# Side-chain swaps in an antibody Fv against a seed plant transferase

The target is a transferase from Spermatophyta: MVAFKNRYMVMEVFLDPNKDLSVEDPIIITKTNLEKAIEGSIRLNFGECGWASSTNSFQVKYVNPITKVCIFRASRNEYKKVWSSITMVRSIGNCPVVFNLLDLSGKLEYR

The starting Fv, with VH and VL each numbered sequentially: VH: QITLKESGPTLVKPTQTLTLTCTFSGFSLSSTRDELSWIRQPPGKALEWLALISRYTILPNNPSLKSRLTVTKDTSKNQVVLTMTNMDPVDTATYYCARAVNVDTFDYWGQGTLVTVSS VL: DIQMTQSPSSLSTSVGDRVTITCRASQGQSKYLAWYQQKPGKAPKLLIYEAKSLQSGVASRFSGSGSGTDFTFTISSLQPEDVATYFCQQDDQPPFTFGQGTKLEIK

Predicted starting complex, target first:
Amino acid sequence: MVAFKNRYMVMEVFLDPNKDLSVEDPIIITKTNLEKAIEGSIRLNFGECGWASSTNSFQVKYVNPITKVCIFRASRNEYKKVWSSITMVRSIGNCPVVFNLLDLSGKLEYR
Amino acid sequence: QITLKESGPTLVKPTQTLTLTCTFSGFSLSSTRDELSWIRQPPGKALEWLALISRYTILPNNPSLKSRLTVTKDTSKNQVVLTMTNMDPVDTATYYCARAVNVDTFDYWGQGTLVTVSS
Amino acid sequence: DIQMTQSPSSLSTSVGDRVTITCRASQGQSKYLAWYQQKPGKAPKLLIYEAKSLQSGVASRFSGSGSGTDFTFTISSLQPEDVATYFCQQDDQPPFTFGQGTKLEIK
């Protein structure tokens, strides 16, 4: 029996540098905003069944709103769907974004 | 086993600079998972997060204290140093360093060091 | 900044009683909330993370629930060793803010 194994996707978020550089922008890269955007993307690209199969394993683990580095967890059986859905997110709120994978860690152990 | 310990002066005069060191073991800031934060607690008051330090960056200090806080790290010595300028009696607090893994909740804490700012 | 407001600020009750403490965030944060226990002179101890997940080594009488802005911490049957101050903390976005605490005492 294989123990619960997760994949941690370390990703970088690029905000559109040519649009809407606001001096007073609220923090838009939050765990909540990312969770909503990625859920929406999974539903859009893989349907309600796709979201239902991912909901138990998908988590936003870490967000640095300054460096734009994020860590997302998904099960080894679901992570490819989650990964592709993250890369298909086009905006968070009204801000255009692009995600880039920095590292895929299958070696992270639960402590 | 994970341990953290804060060290530095316990008494500081107003306007002086406070320097505290967190020495830790059982994890590394070269890891993509491990983070350390400085957190303080004035006597009888709520905890206040000051700064987060990870492999990727030193996350900016609490905005209200941003101009007064500097944090540096020495990964080879497993140390993080907090420097806080222009100390004031309102900065009297117990200062903790605390560890988090993949989340911003703190599962291991140092014992804390009380810093009193008094003339 | 997200403000965390706890209720009540203090509570006195009997061994064996059910204890409920609430925490309200000034804006929604899904499940990104933790609960800590702090005894006098000691560092805080993490009890609950992600609103309802029990930290390893923590007794099962402790539990958490809620999402969005309203969160509840429960001790199912109060024990003498549970005398402490309890804090919530949001970990959705920096600055990571803590509730003002609830002091729990035994009558």
């Amino acid at each position: 029996m294989v123990a619960f194994k997760n994949r941690y996707m370390v990703m970088e978020v690029f905000l559109d540098p040519n649009k809407d550089l606001s001096v007073e922008d609220p923090i838009i890269i939050t765990k909540t905003n990312l969770e909503k955007a990625i859920e929406g993307s999974i539903r859009l690209n893989f349907g309600e069944c796709g979201w239902a199969s991912s909901t138990n394993s998908f988590q936003v683990k870490y967000v640095n709103p300054i460096t734009k580095v994020c860590i997302f967890r998904a099960s080894r059986n679901e992570y490819k769907k989650v990964w592709s859905s993250i890369t298909m997110v086009r905006s968070i709120g009204n801000c255009p974004v692009v995600f880039n994978l920095l590292d895929l860690s299958g070696k992270l152990e639960y402590r | 086993q994970i341990t953290l310990k804060e060290s530095g002066p316990t008494l500081v005069k107003p306007t002086q600079t406070l320097t505290l060191t967190c020495t830790f073991s059982g994890f590394s800031l070269s890891s993509t998972r491990d983070e350390l934060s400085w957190i303080r607690q004035p006597p009888g008051k709520a905890l206040e997060w000051l700064a987060l330090i990870s492999r990727y960056t030193i996350l900016p200090n609490n905005p209200s204290l941003k101009s007064r806080l500097t944090v540096t790290k020495d990964t080879s010595k497993n140390q993080v140093v907090l420097t806080m300028t222009n100390m004031d009696p309102v900065d009297t607090a117990t200062y903790y360093c605390a560890r988090a893994v993949n989340v911003d909740t703190f599962d291991y804490w140092g014992q804390g060091t009380l810093v009193t700012v008094s003339s | 900044d997200i403000q965390m407001t706890q209720s009540p600020s203090s509570l006195s009750t009997s061994v064996g009683d059910r204890v409920t403490i609430t925490c309200r965030a000034s804006q929604g944060q899904s499940k990104y909330l933790a609960w800590y226990q702090q005894k006098p002179g000691k560092a805080p101890k993490l009890l609950i993370y992600e609103a309802k997940s029990l930290q390893s080594g923590v007794a099962s009488r402790f539990s958490g629930s809620g999402s969005g802005t309203d969160f509840t911490f429960t001790i199912s049957s109060l024990q003498p060793e549970d005398v402490a101050t309890y804090f919530c903390q949001q970990d959705d976005q920096p600055p990571f803010t803590f509730g003002q605490g609830t002091k729990l005492e035994i009558k």

Every structure and outcome here is computed, and none comes from an experiment.

## VH arginine 33 to serine, VL tyrosine 32 to asparagine

The first variant shrinks VH Arg33, which rests against target Leu108, and VL Tyr32, which lies against target Lys31. It ranks worse, so the starting design remains the incumbent, the best so far. No reliable pose emerges, and either lost contact could be responsible.

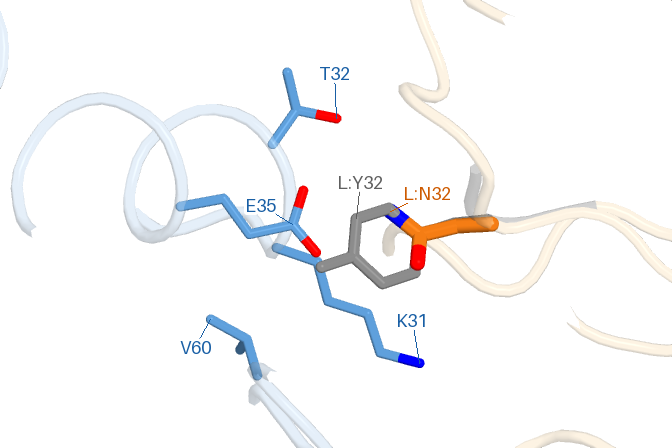
VL tyrosine 32 to asparagine, with the old side chain gray, the new one orange, and target Lys31, Thr32, Glu35 and Val60 blue. Dashes in these pictures mark polar contacts in a single prediction; the text counts only contacts that most of the models share.

## VL lysine 31 to leucine

VL Lys31 only grazes target Glu35 and Gln59. Leucine scores below the incumbent, and the complex cannot be placed with confidence. A positive charge near the target's glutamate may matter even with little direct contact.

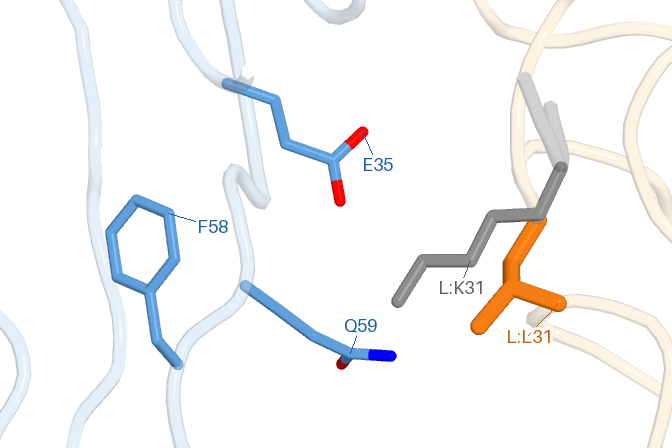
VL lysine 31 to leucine, beside target Glu35, Phe58 and Gln59.

## VH threonine 57 to tyrosine

In CDR-H2, VH Thr57 sits against target Thr67. The swap to tyrosine is expected to hurt. The resulting pose is uncertain, but the loop may lack room for a ring.

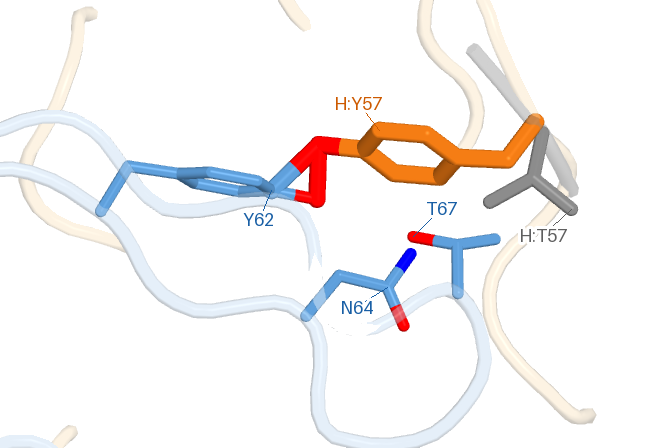
VH threonine 57 to tyrosine, near target Tyr62, Asn64 and Thr67.

## VH arginine 33 to tyrosine, VL aspartate 92 to threonine

VH Arg33 touches target Leu108, while VL Asp92 hydrogen-bonds to target Thr32 and the backbone of target Lys31. The variant ranks worse and has no dependable pose. Threonine may fit those bonds poorly, though the swaps cannot be judged separately.

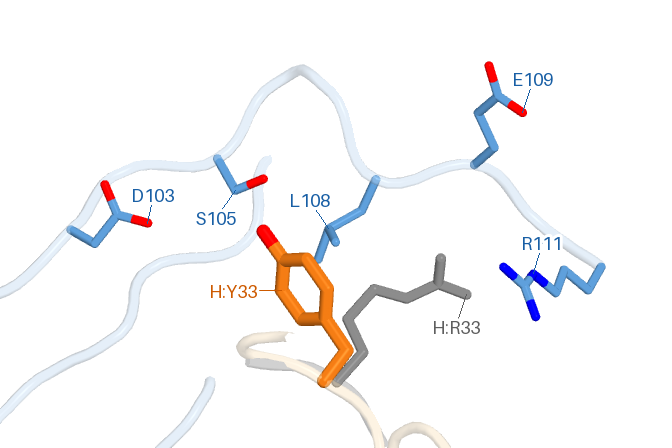
VH arginine 33 to tyrosine, overlaid near target Leu108, Glu109 and Arg111.

## VH arginine 99 to serine, VL aspartate 92 to glutamate

This variant lengthens the hydrogen-bonding VL Asp92 and shortens VH Arg99, which has no consistent target contact. The pair is predicted to be damaging, with the pose unresolved. Glutamate might overshoot its partners, or the arginine might support CDR-H3.

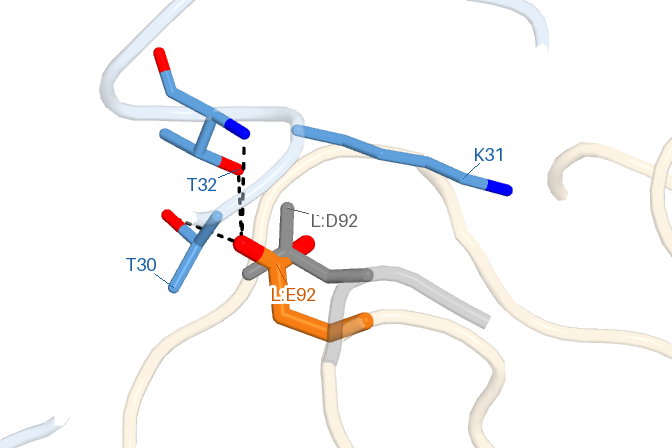
VL aspartate 92 to glutamate, beside target Thr30, Lys31 and Thr32.

## VH threonine 57 to glycine

Glycine removes the side chain that meets target Thr67. The modelled interaction gets stronger, and this variant becomes the incumbent. VH Gly57 makes no lasting contact, but VH Tyr56 now reaches target Thr67 and VH Arg33 reaches target Ile71, while VH Pro60 and VL Asp91 each give up a contact. Given tyrosine's result here, the loop probably benefits from space or flexibility.

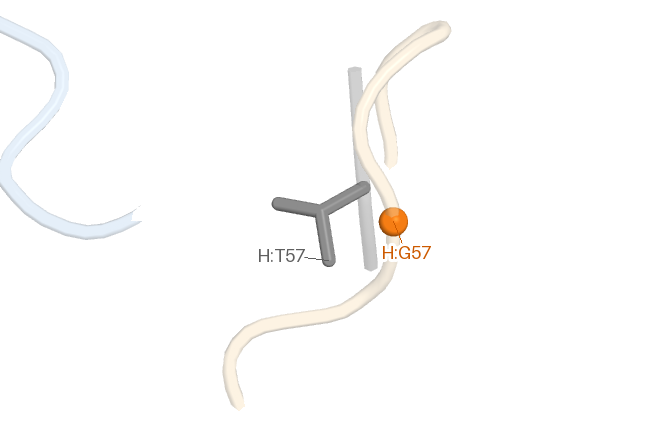
VH threonine 57 to glycine, with no target residue near enough to draw.

## VL tyrosine 32 to valine

In the incumbent, VL Tyr32 lies against target Lys31 and hydrogen-bonds to target Glu35. Valine ranks far worse and yields no trustworthy pose. Like asparagine earlier, it probably lacks the reach to serve both partners.

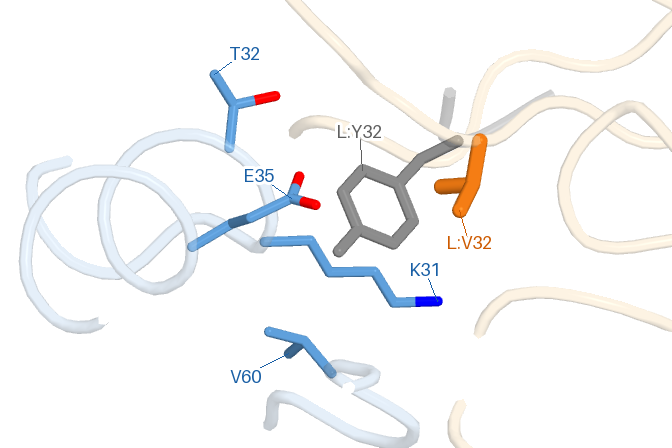
VL tyrosine 32 to valine, overlaid near target Lys31 and Glu35.

## VH valine 101 to tyrosine, VH asparagine 102 to tryptophan

Both CDR-H3 residues merely brush the target, VH Val101 at target Glu109 and Tyr110, and VH Asn102 at target Lys31, Lys61 and Tyr62. The variant scores above the incumbent, and both swaps are kept.

VH Trp102 settles against target Tyr8, Lys61 and Ile71, whereas VH Tyr101 finds no steady partner. VH Tyr56 gains target Val10 and Ile71 as VH Arg33 loses its contacts. The broad indole plausibly covers nonpolar surface, though this variant cannot apportion credit.

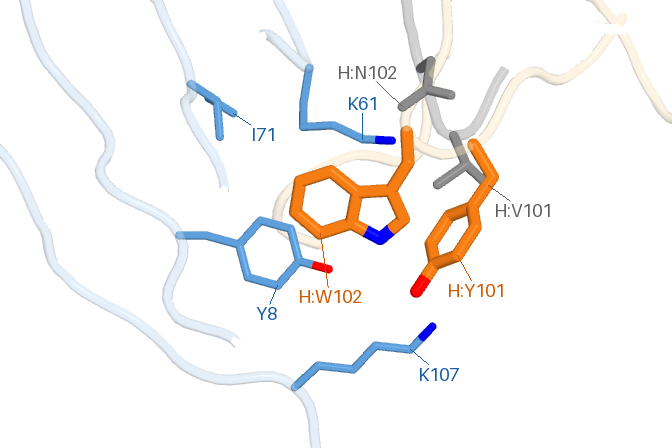
VH valine 101 to tyrosine and asparagine 102 to tryptophan, overlaid near target Tyr8, Lys61, Ile71 and Lys107.

## VH tyrosine 56 to phenylalanine, VL aspartate 92 to tyrosine

VH Tyr56 nestles among target Val10, Tyr62, Val69 and Ile71, and VL Asp92 bonds to target Lys31 and Thr32. Together the swaps are expected to hurt badly. Without a reliable pose, the missing VH hydroxyl and the added VL bulk both remain possible causes.

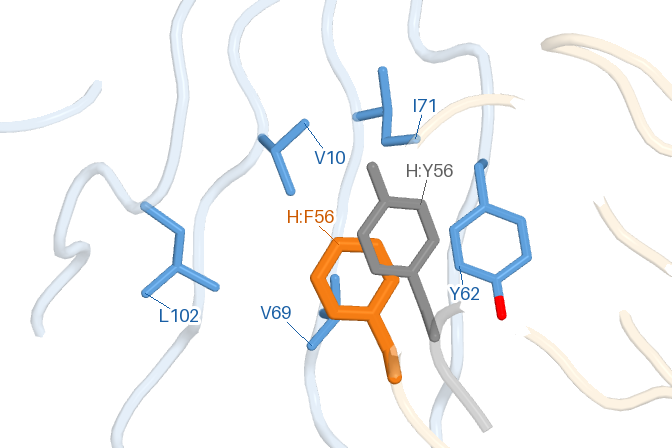
VH tyrosine 56 to phenylalanine, among target Val10, Tyr62, Val69 and Ile71.

## VL aspartate 92 to asparagine, VL glutamine 93 to phenylalanine

VL Asp92 holds target Lys31 and Thr32, and VL Gln93 touches target Thr30. This variant ranks worse. Yet VL Asn92 preserves the hydrogen bonds, and VL Phe93 spreads across target Ile27, Ile29, Thr30 and Pro65. The contacts do not explain the result.

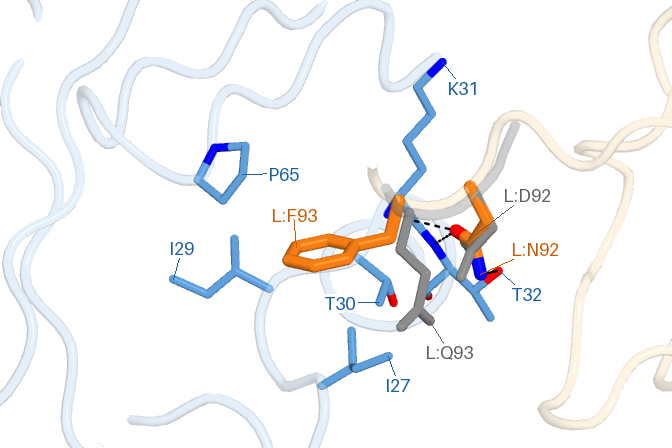
VL aspartate 92 to asparagine and glutamine 93 to phenylalanine, near target Ile27, Thr30, Lys31 and Thr32.

## VH leucine 59 to glutamine

VH Leu59 leans on target Pro65 and Ile66. Glutamine is predicted to be advantageous and joins the incumbent. It hydrogen-bonds to the backbone of target Val63 and touches target Asn64. New backbone hydrogen bonds also link VH Tyr56 to target Asn64 and Thr67, and VH Ile58 to target Asn64, suggesting that CDR-H2 seats more closely.

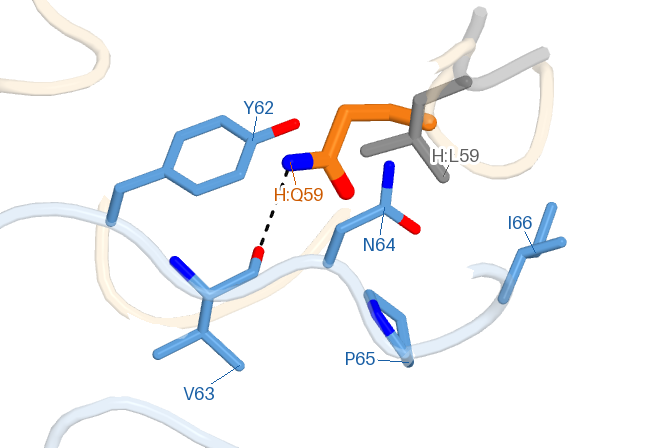
VH leucine 59 to glutamine, along target Tyr62 through Ile66.

## VH tryptophan 102 to aspartate

VH Trp102 covers target Tyr8, Lys61 and Ile71. With aspartate, the modelled interaction gets much weaker. VH Asp102 touches and hydrogen-bonds to the first two but misses target Ile71, and the backbone bonds of VH Tyr56 and Ile58 disappear. Polar contacts apparently cannot replace the large ring.

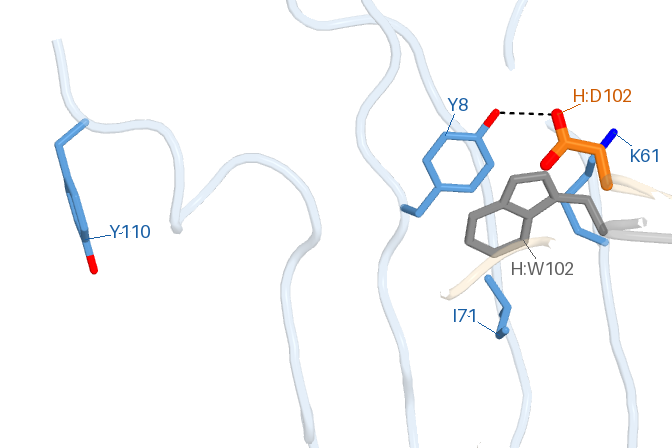
VH tryptophan 102 to aspartate, near target Tyr8, Lys61 and Ile71.

## VH tyrosine 56 to arginine, VH tryptophan 102 to serine

These rings meet at target Ile71 and cover the strands around it. The variant scores far below the incumbent. VH Arg56 only skims target Thr67, VH Ser102 touches target Leu108, and CDR-H2 loses hydrogen bonds. Uncovering the nonpolar patch is the likely cost.

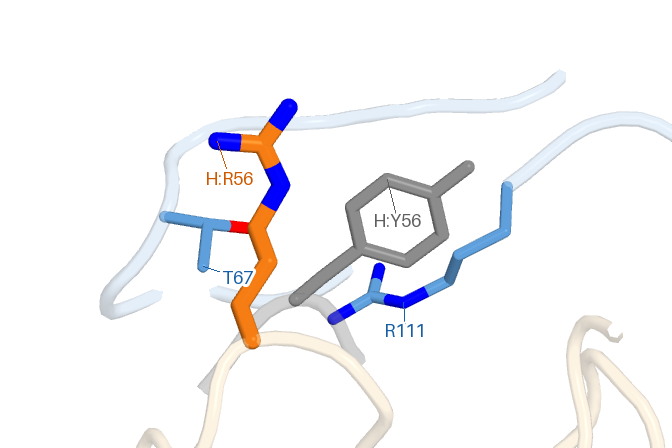
VH tyrosine 56 to arginine, overlaid near target Thr67 and Arg111.

## VH isoleucine 58 to serine, VH glutamine 59 to leucine

VH Ile58 bonds through its backbone to target Asn64, and VH Gln59 engages target Val63 and Asn64. The pair ranks better and is carried forward.

VH Ser58 keeps the backbone bond, while the restored VH Leu59 now lies against target Tyr62 and Asn64. VL Lys31 gains a salt bridge to target Glu35. Because glutamine outranked leucine earlier, the preference at VH 59 may depend on its neighbour.

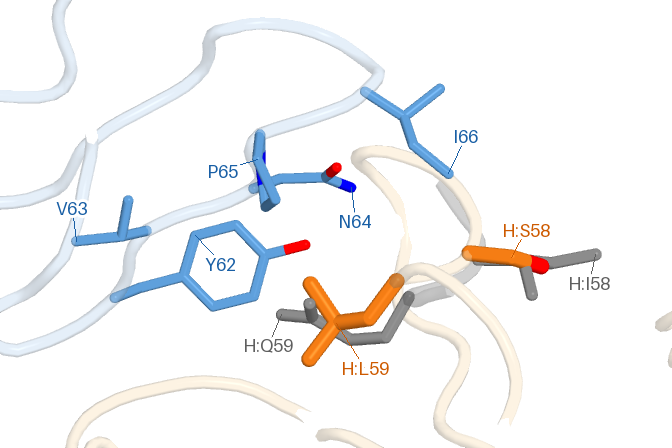
VH isoleucine 58 to serine and glutamine 59 to leucine, along target Tyr62 through Ile66.

## VH serine 58 to proline, VL aspartate 91 to tyrosine

VH Ser58 bonds to target Asn64, and VL Asp91 holds target Lys31 by a salt bridge and a backbone hydrogen bond. The swaps are predicted to be tolerated, ranking about level, and the incumbent stays. Both backbone bonds survive, and VL Tyr91 lies against the lysine, perhaps offsetting the lost charge pair.

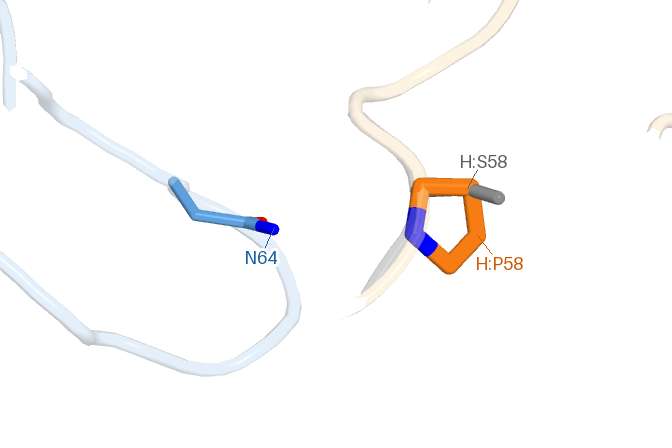
VH serine 58 to proline, beside target Asn64.

## VL aspartate 91 to serine

Here VL Asp91, a salt-bridge partner of target Lys31, changes alone. Serine ranks far worse. It retains only the backbone bond, and VH Tyr56 and Leu59 lose contacts too. The position seems to need a side chain that engages the lysine, through either charge or packing.

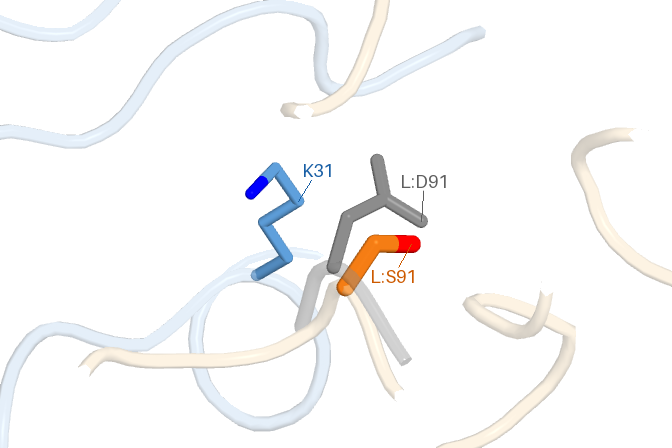
VL aspartate 91 to serine, beside target Lys31.

## VH leucine 59 to serine, VH proline 60 to phenylalanine

VH Leu59 contacts target Tyr62 and Asn64, and VH Pro60 contacts target Pro65 and Ile66. The modelled interaction gets far weaker. VH Phe60 keeps proline's partners, but VH Ser59 scarcely reaches target Ile66, and the pose shifts, costing VH Ser54 and Tyr56 contacts. Losing leucine's bulk or proline's rigidity could unseat the loop.

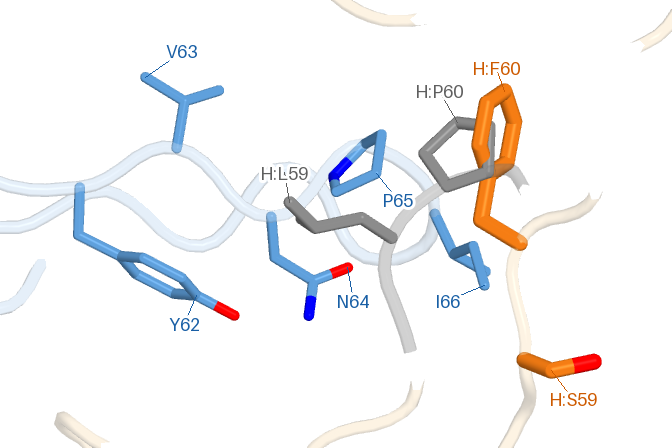
VH leucine 59 to serine and proline 60 to phenylalanine, along target Tyr62 through Ile66.

## What this target wants from a binder

The best design carries VH threonine 57 to glycine, isoleucine 58 to serine, valine 101 to tyrosine and asparagine 102 to tryptophan. It ranks far better than the start, with a confidently predicted interface.

Its sequence is: VH: QITLKESGPTLVKPTQTLTLTCTFSGFSLSSTRDELSWIRQPPGKALEWLALISRYGSLPNNPSLKSRLTVTKDTSKNQVVLTMTNMDPVDTATYYCARAYWVDTFDYWGQGTLVTVSS VL: DIQMTQSPSSLSTSVGDRVTITCRASQGQSKYLAWYQQKPGKAPKLLIYEAKSLQSGVASRFSGSGSGTDFTFTISSLQPEDVATYFCQQDDQPPFTFGQGTKLEIK

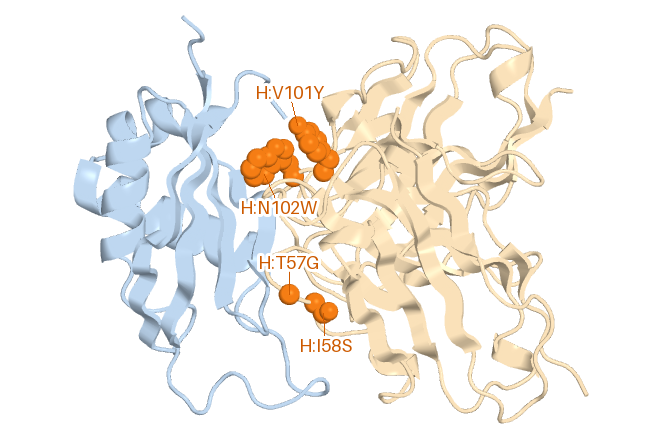
The final complex, with the target pale blue, the binder pale orange and side chains that differ from the start as orange spheres.

The predictions favor large aromatics over the target's strands: VH Tyr56 on target Val10, Tyr62, Val69 and Ile71, and VH Trp102 on target Tyr8, Ile71 and Lys107. In CDR-H2 they favor glycine at VH 57, followed by serine, leucine and proline, with backbone hydrogen bonds to target Asn64. VH Tyr101 and Asp107 meet target Arg111 in the final model, though neither is tested alone.

Around the target's helix, the preference is for charge and hydrogen bonding. VL Asp91 and VH Asp104 pair with target Lys31, VL Asp92 bonds to target Thr32, and VL Lys31 and Tyr32 engage target Glu35.

Single swaps argue against tyrosine at VH 57, aspartate at VH 102, leucine at VL 31, valine at VL 32 and serine at VL 91. Replacing VH Arg33, Tyr56 or Pro60, or VL Asp92, is also disfavored, although that evidence comes only from paired swaps.